Client: The target is a STAS/SEC14 domain-containing protein from Comamonadaceae: MSFDVLIQRDAHFMRVKVAGHPSLDQLLSLFHLLAVESETWVHNTLLVDLRRVESQFTEAEQAEVGREVAASLAHLRRIASVVPTHRLTRISERAAKQNGMDVCVFDVEDDAIDWLAATA

The starting binder is a nanobody: EVQLVESGGGLVQPGRSLTLSCAASGFTLSIYLMGWYRQAPGKQRELVAAIAEGLRYQADSVKGRFTISRDNAKNSIYLQMNSLRPEDTALYYCAAHSLGGTRKSYWGQGTQVTVSS

Structure prediction before any mutation:
Amino acid sequence: MSFDVLIQRDAHFMRVKVAGHPSLDQLLSLFHLLAVESETWVHNTLLVDLRRVESQFTEAEQAEVGREVAASLAHLRRIASVVPTHRLTRISERAAKQNGMDVCVFDVEDDAIDWLAATA
Amino acid sequence: EVQLVESGGGLVQPGRSLTLSCAASGFTLSIYLMGWYRQAPGKQRELVAAIAEGLRYQADSVKGRFTISRDNAKNSIYLQMNSLRPEDTALYYCAAHSLGGTRKSYWGQGTQVTVSS
Repeated sequence: MSFDVLIQRDAHFMRVKVAGHPSLDQLLSLFHLLAVESETWVHNTLLVDLRRVESQFTEAEQAEVGREVAASLAHLRRIASVVPTHRLTRISERAAKQNGMDVCVFDVEDDAIDWLAATA
Repeated sequence: EVQLVESGGGLVQPGRSLTLSCAASGFTLSIYLMGWYRQAPGKQRELVAAIAEGLRYQADSVKGRFTISRDNAKNSIYLQMNSLRPEDTALYYCAAHSLGGTRKSYWGQGTQVTVSS
């Protein structure tokens, strides 16, 4: 089963929406694509909307996602993820932060957008 | 020894179709993230479409008009471009991006697509 990705330029940040049942390897492939593409983006902040992702990832897999985000997307200033409330863990966020990437995970999109816009 | 060679570009009228091909040699493309990119004069390069195992992506600007496909037996990817518009005029590149920890990218030289009356 494939999954869907939409990359959009918003007024003040870049937006990536993901839907369906991506495997871990497919999600990591997406982050590799984003690493290449984001070198030329106008904005240096990114919103990753994962609310329509139906996959279930183990804690180890969530940590691997966080590490890949930090390894691949470190040139961005901030990354916010939006997930459903029942999937709001801090595992990928902590792994990314431990590897030097300013990442925060939210269950409300407006909170994520406010965070991306905030000054440090 | 690694090569990506694009073909199929040309001059076409608006509303017409073209198929671009990208043949890979020196590696097996099925284990890479493959992409079609374009760059018009004075503009930044943009990703048009990408394909990997279980991933197909199309930029909003070409949604419904362009389709990426892969033929593993021929070690090639294709871009079917329908309903071409003057703003699709660009040099089109094929690229391969490795998966995993060692991130390497290989780029083709490009094939020119010109859409004009």

Where do they meet?

Consultant: Every structure and outcome here is computed, and none comes from a binding measurement. Numbering is sequential along each chain, not by an antibody scheme.

The site is mostly helical. Binder L33, L47 and A50 gather around target L33, and binder Y37 hydrogen-bonds to target E37. In CDR2, the backbone of E53 bonds to target Q26, while L55 and Y57 cover target strand residues F3, V5 and I7. In CDR3, H97 rests on target V36, and L99, G100 and R103 together reach target S29, H32 and S72.

Client: With that design as the current lead, what do A50F in CDR2 and R103V and S105M in CDR3 do?

Consultant: Predicted affinity decreases sharply. Binder A50 originally touches target L33, R103 engages target H32 and the S72 backbone, and S105 grazes target V36. The variant has no reliable pose, and the effects of the replacements cannot be separated.

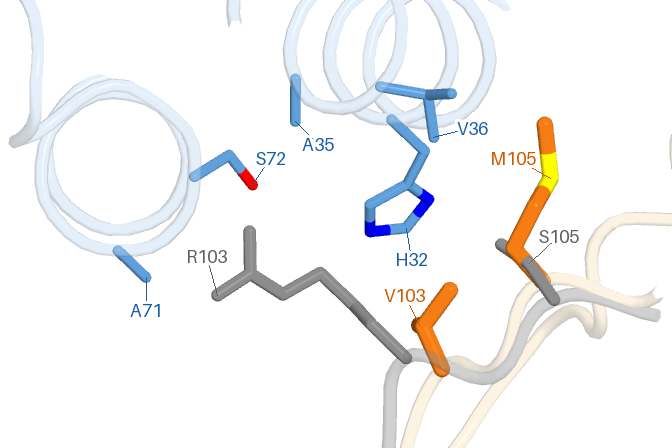
R103V and S105M are overlaid on the earlier pose near target H32, V36 and S72, with old side chains gray, new ones orange and target residues blue. Each close-up shows one of several predicted models, with close polar atoms joined by dashes; the description keeps to bonds found in a majority of the models.

Client: What about E53Y with L55H in CDR2?

Consultant: There is a large decrease in predicted affinity, with no dependable placement. Histidine is more polar than leucine and may suit target F3 less well, but the bulky tyrosine near target Q26 could also be responsible.

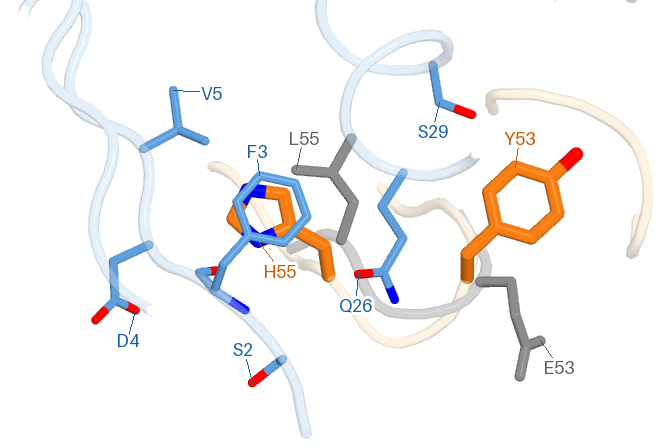
L55H and E53Y are overlaid on the earlier pose near target F3, V5 and Q26.

Client: And L55Y with Y57W?

Consultant: Predicted affinity decreases steeply. Both replacements enlarge side chains that lie against target F3, V5 and I7. Aromatic rings can suit such a nonpolar patch, but the pose is too uncertain to show what happens to these.

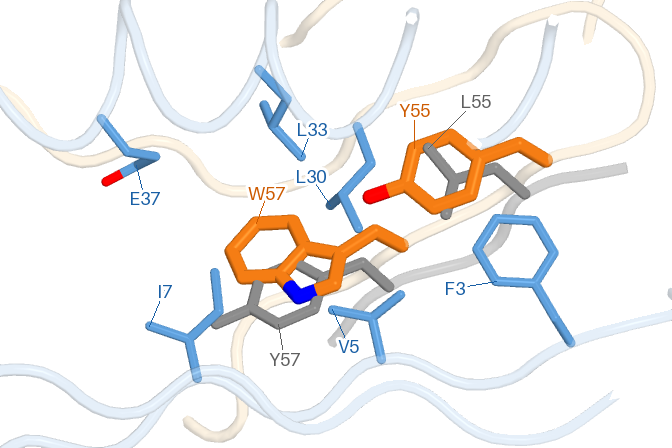
L55Y and Y57W appear with target F3, V5, I7 and L33.

Client: How does A50I fare alone?

Consultant: Predicted affinity is essentially unchanged, so the current lead stays. Isoleucine touches target L33 as alanine does, but the pose shifts. Binder L33 gains contact with target S29, and binder R45 and G54 bond to the target backbone at V36 and F3. Meanwhile, binder L47 leaves target L33, and G100 loses its bond to target H32. The gains and losses may cancel.

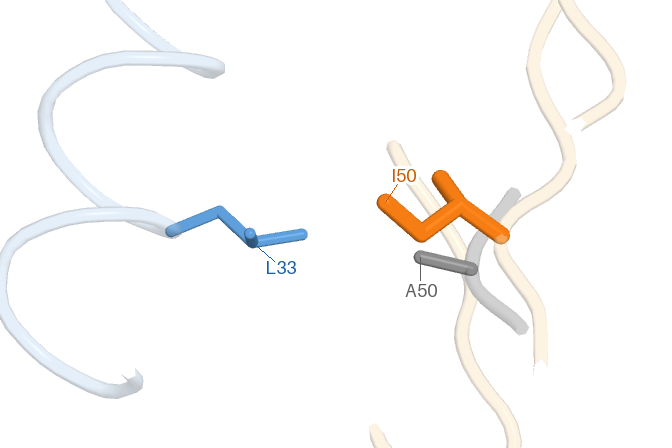
A50I is shown beside target L33.

Client: What comes of E53D with Y57F?

Consultant: The pair decreases predicted affinity. One shortens the acidic residue whose backbone bonds to target Q26, and the other removes the hydroxyl from the ring against target V5 and I7. Both are conservative, and without a trustworthy pose the loss is unexplained.

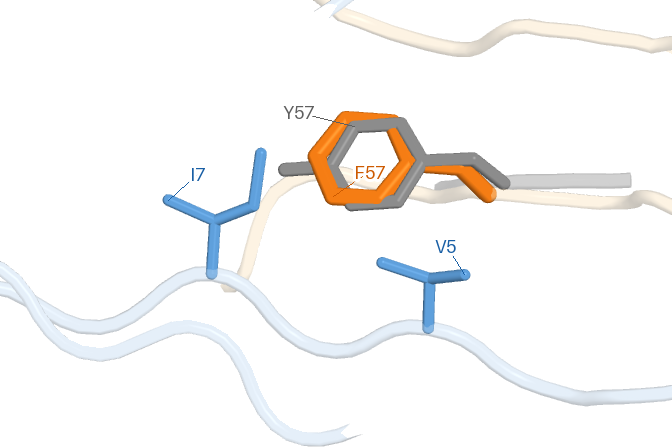
Y57F is shown with target V5 and I7.

Client: Suppose E53Y, H97Y and R103F come together.

Consultant: Predicted affinity decreases greatly. Large rings replace residues that meet target Q26, V36 and H32, and their new contacts are uncertain. Phenylalanine cannot reproduce arginine's side-chain bond to the target S72 backbone, which is one possible cost.

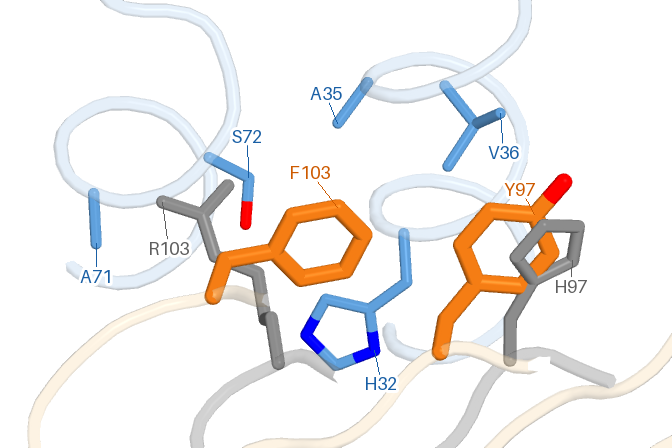
R103F and H97Y appear with target H32, V36 and S72.

Client: What about binder L33D in CDR1 with G54N in CDR2?

Consultant: This trial decreases predicted affinity and leaves the pose unresolved. Binder L33 lies against target L33, whereas G54 only brushes target S2, F3 and Q26. Putting a charge into a contact between leucines is plausibly costly, though the asparagine may contribute.

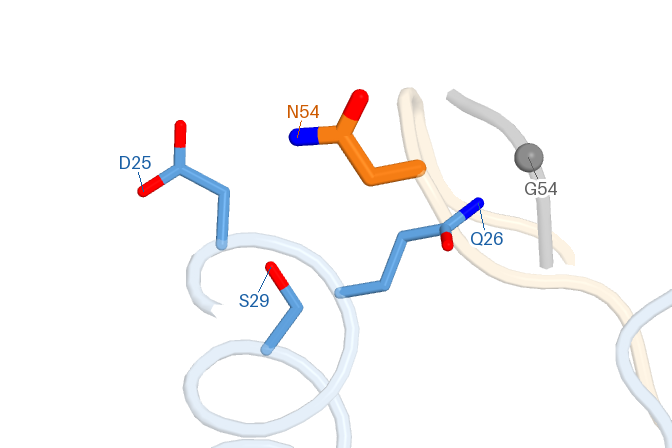
G54N is shown near target D25, Q26 and S29.

Client: And E53S, H97V and R103M?

Consultant: Predicted affinity decreases here too. Valine and methionine remove polar groups from positions facing target V36, H32 and S72, while serine removes a charge near target Q26. No convincing placement emerges to show which matters.

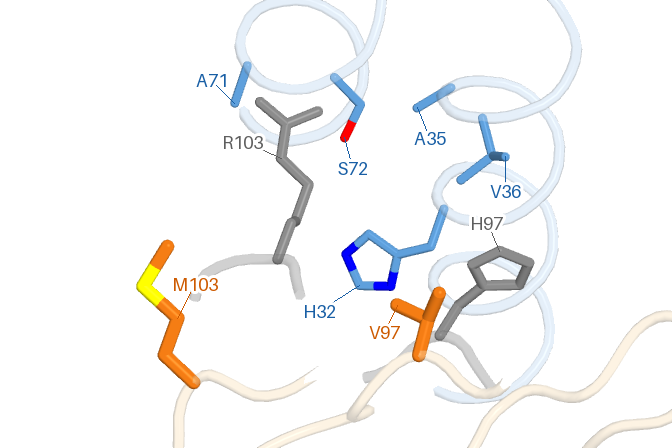
R103M and H97V are overlaid on the earlier pose near target H32, V36 and S72.

Client: What does H97L do by itself?

Consultant: It brings a large decrease in predicted affinity. Leucine might seem a natural partner for target V36, where histidine rests, yet the variant finds no reliable pose. Hydrophobicity alone is apparently not enough here.

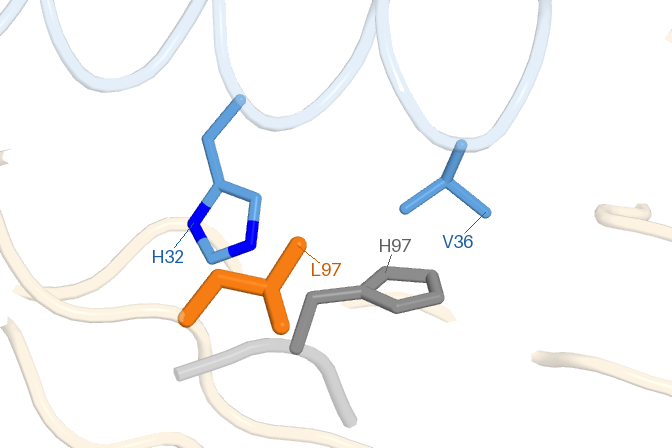
H97L is shown with target H32 and V36.

Client: And L55W by itself?

Consultant: Predicted affinity increases, making this the current lead. Where leucine touches only target F3, tryptophan also reaches Q26, S29, L30 and L33, and hydrogen-bonds to S29. Its broad ring seems to fill the space between strand and helix. That apparently outweighs losing binder L99's contact with target S29 and G100's bond to target H32.

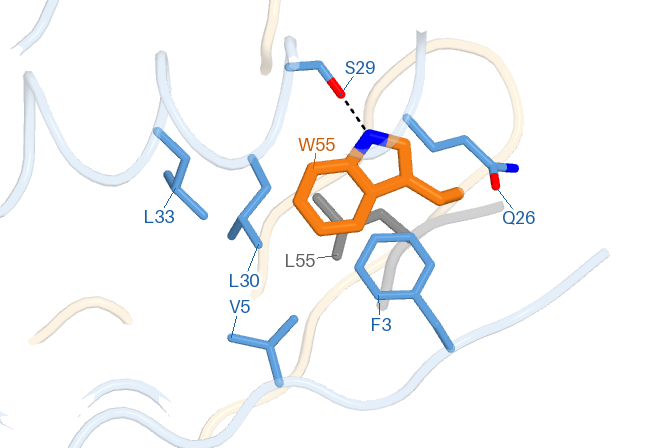
L55W appears among target F3, V5, Q26, S29, L30 and L33.

Client: From there, what do G54Q and W55I do?

Consultant: Predicted affinity decreases sharply, and the pose becomes uncertain. In the current lead, the backbone of binder G54 bonds to target Q26. Isoleucine probably cannot span the neighbouring surface that tryptophan covers, although this trial does not isolate it.

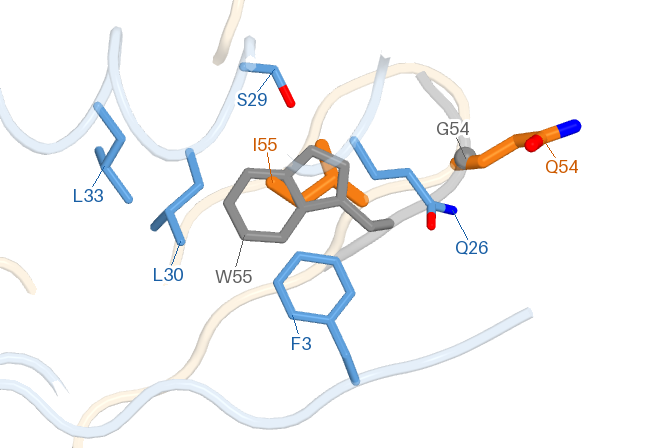
W55I and G54Q are overlaid on the earlier pose near target F3, Q26 and L30.

Client: How about H97Y alone?

Consultant: The result is a decrease in predicted affinity. Tyrosine lies against target V36 just as histidine does, and gains no new partner. The contacts do not explain the loss.

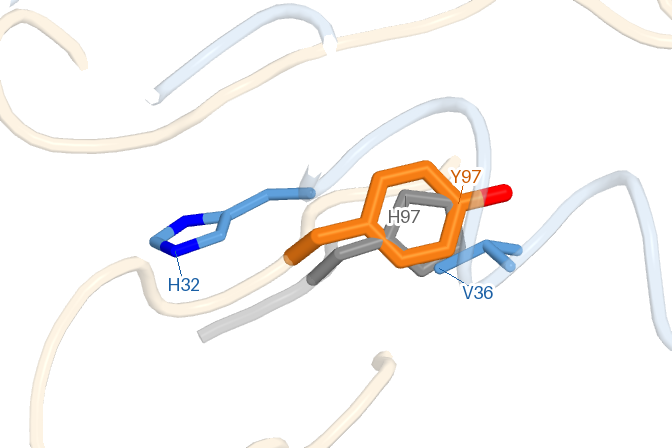
H97Y is shown beside target H32 and V36.

Client: What happens with W55E?

Consultant: Predicted affinity decreases by a wide margin, with no credible pose. The likely reason is that glutamate gives up the ring's broad contact and brings a charge to nonpolar target F3, L30 and L33.

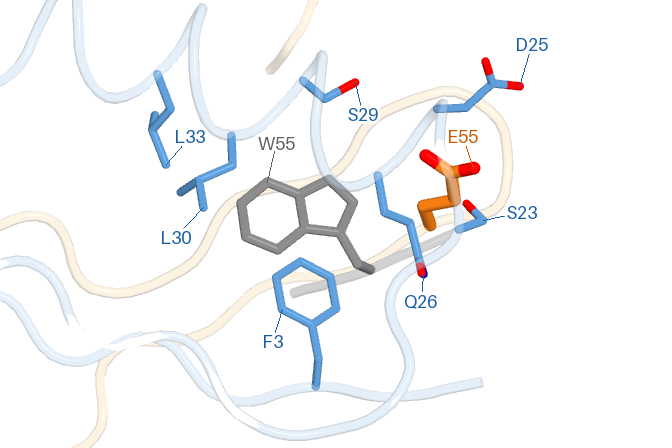
W55E appears with target F3, Q26, S29, L30 and L33.

Client: And G54S together with H97Y?

Consultant: Together they decrease predicted affinity greatly. The variant cannot be placed well enough to tell whether the contacts with target Q26 and V36 survive. It fares worse than H97Y alone, so serine seems to add a cost in this background, perhaps by restricting a backbone that glycine leaves flexible.

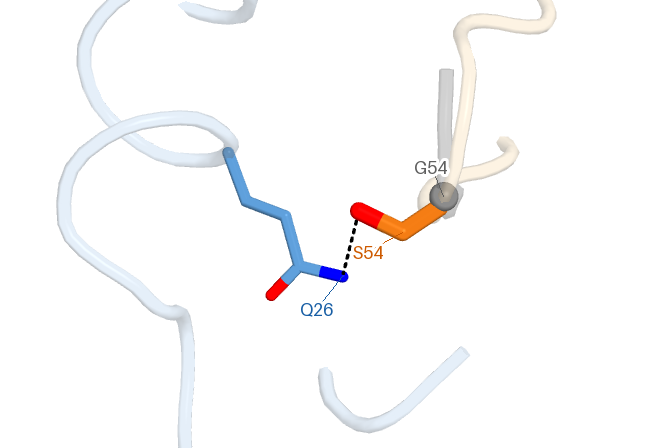
G54S is shown beside target Q26.

Client: What about A52T and Y57R in CDR2, plus R103Y?

Consultant: A steep decrease in predicted affinity follows. In the current lead, A52 skims target S29, Y57 covers target V5 and I7, and R103 bonds to target H32 and S72 and forms a salt bridge with E68. The new contacts are unclear, but losing that bridge or putting a charge on the nonpolar strand could each hurt.

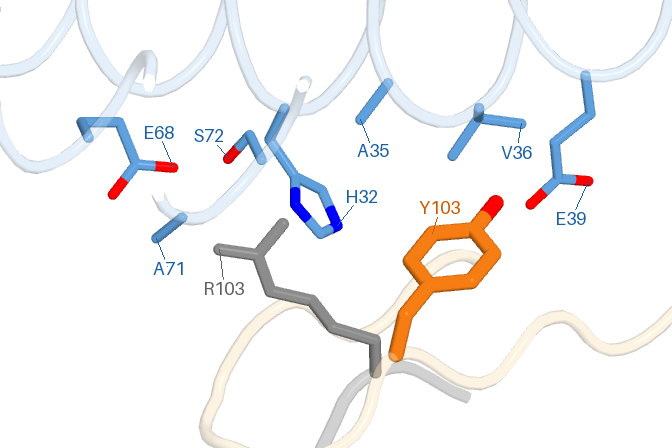
R103Y is overlaid on the earlier pose near target H32, E68 and S72.

Client: How does L99F in CDR3 fare?

Consultant: Predicted affinity stays about level, and the replacement is not kept. Phenylalanine retains leucine's contact with target H32 and adds S29, so touching more of the target need not bring a gain.

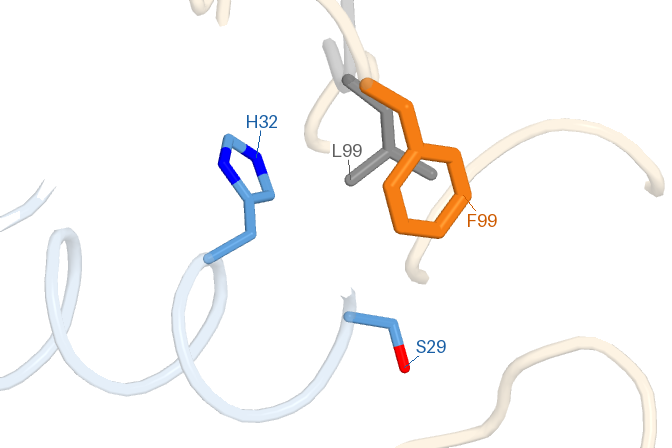
L99F is shown with target S29 and H32.

Client: What if L29S in CDR1 joins G54S and H97Y?

Consultant: Predicted affinity increases, and all three enter the current lead. Binder Y97 now extends beyond target V36 to H32 and A35, and hydrogen-bonds to S72. Binder S54 keeps the backbone bond to target Q26, and Y37 gains contacts with target V36 and E37. Binder W55 loses its bond to target S29, while binder L47 and D60 leave target E37 and L6.

Only L29S separates this from the unfavorable G54S and H97Y pair, yet neither residue at binder position 29 steadily touches the target. Its effect is presumably indirect, perhaps through loop shape.

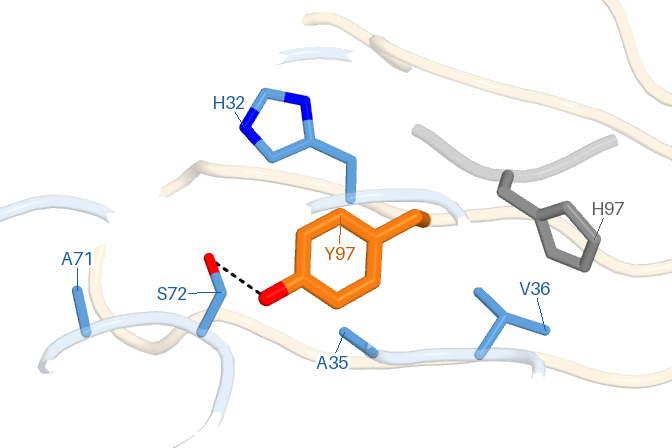
H97Y appears among target H32, A35, V36, A71 and S72.

Client: From that design, what do Y32T in CDR1 and S54Q do?

Consultant: They increase predicted affinity, and both are carried forward. Binder Y32 hardly reaches target H32, whereas the smaller threonine sits against it and forms a hydrogen bond. Binder Q54 preserves the backbone bond to target Q26, and framework Q44 gains a bond to target R9. Binder Y97 loses its bond to target S72, L99 its contact with target H32, and R103 its salt bridge with target E68. Threonine's fit is an appealing explanation, but neither replacement is isolated.

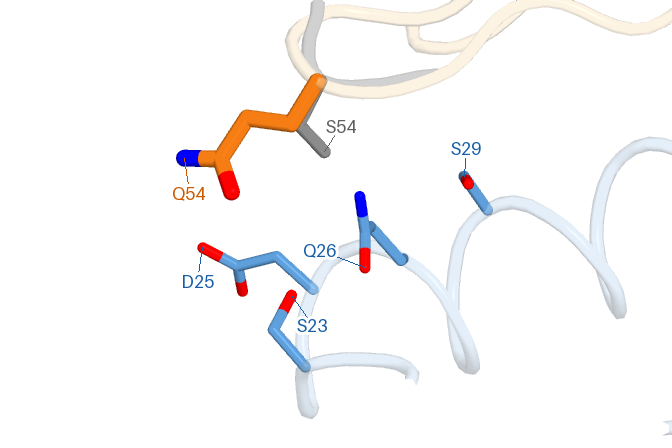
S54Q is shown near target S23, D25, Q26 and S29.

Client: What does restoring histidine with Y97H do?

Consultant: Predicted affinity decreases sharply, so tyrosine stays. It touches target H32, A35, V36 and S72, while histidine keeps only V36. Binder T32 also loses target H32 and Y37 loses target V36, although binder L47 and L99 regain target E37 and H32. In this background, tyrosine seems to support its neighbours' contacts as well as its own.

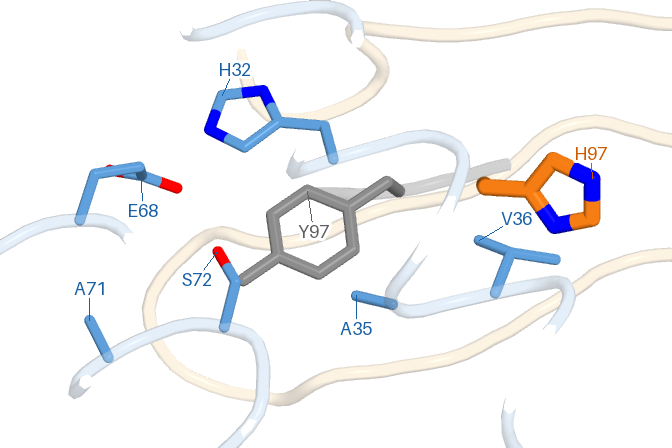
Y97H appears with target H32, A35, V36 and S72.

Client: Which design is best overall?

Consultant: The one carrying L29S, Y32T, G54Q, L55W and H97Y relative to the start. Its predicted affinity is far higher, and its interface is modelled with confidence.

Its sequence is: EVQLVESGGGLVQPGRSLTLSCAASGFTSSITLMGWYRQAPGKQRELVAAIAEQWRYQADSVKGRFTISRDNAKNSIYLQMNSLRPEDTALYYCAAYSLGGTRKSYWGQGTQVTVSS

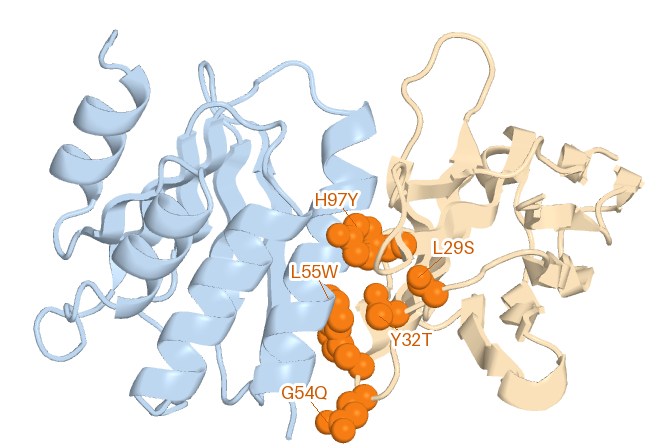
The whole final complex shows the target in pale blue and the binder in pale orange, with side chains that differ from the start as orange spheres.

Client: So what does this target want from a binder?

Consultant: The predictions favor two aromatic anchors. Tryptophan at binder position 55 spans target F3, V5, S29, L30 and L33. Tyrosine at 97 covers target H32, A35, V36 and S72, but helps only in designs that also carry serine at binder position 29.

Around them, the favored design keeps the nonpolar surfaces of binder L33, L47, A50 and Y57 against target L33. Hydrogen bonds complete the interface, from the binder's small, polar T32 to target H32, Y37 to target E37, Q44 to target R9, K104 to the target A71 backbone, and S105 and W107 to target E39. Position 54 bonds to target Q26 through its backbone, and accepts glycine, serine or glutamine depending on context.

The predictions argue against glutamate at 55 and leucine at 97 and, less certainly, against charges at binder 33 and 57. Extra bulk alone at 50 or 99 brings no clear gain. They favor judging each replacement in context, since the same tyrosine can decrease predicted affinity in one design and increase it in another.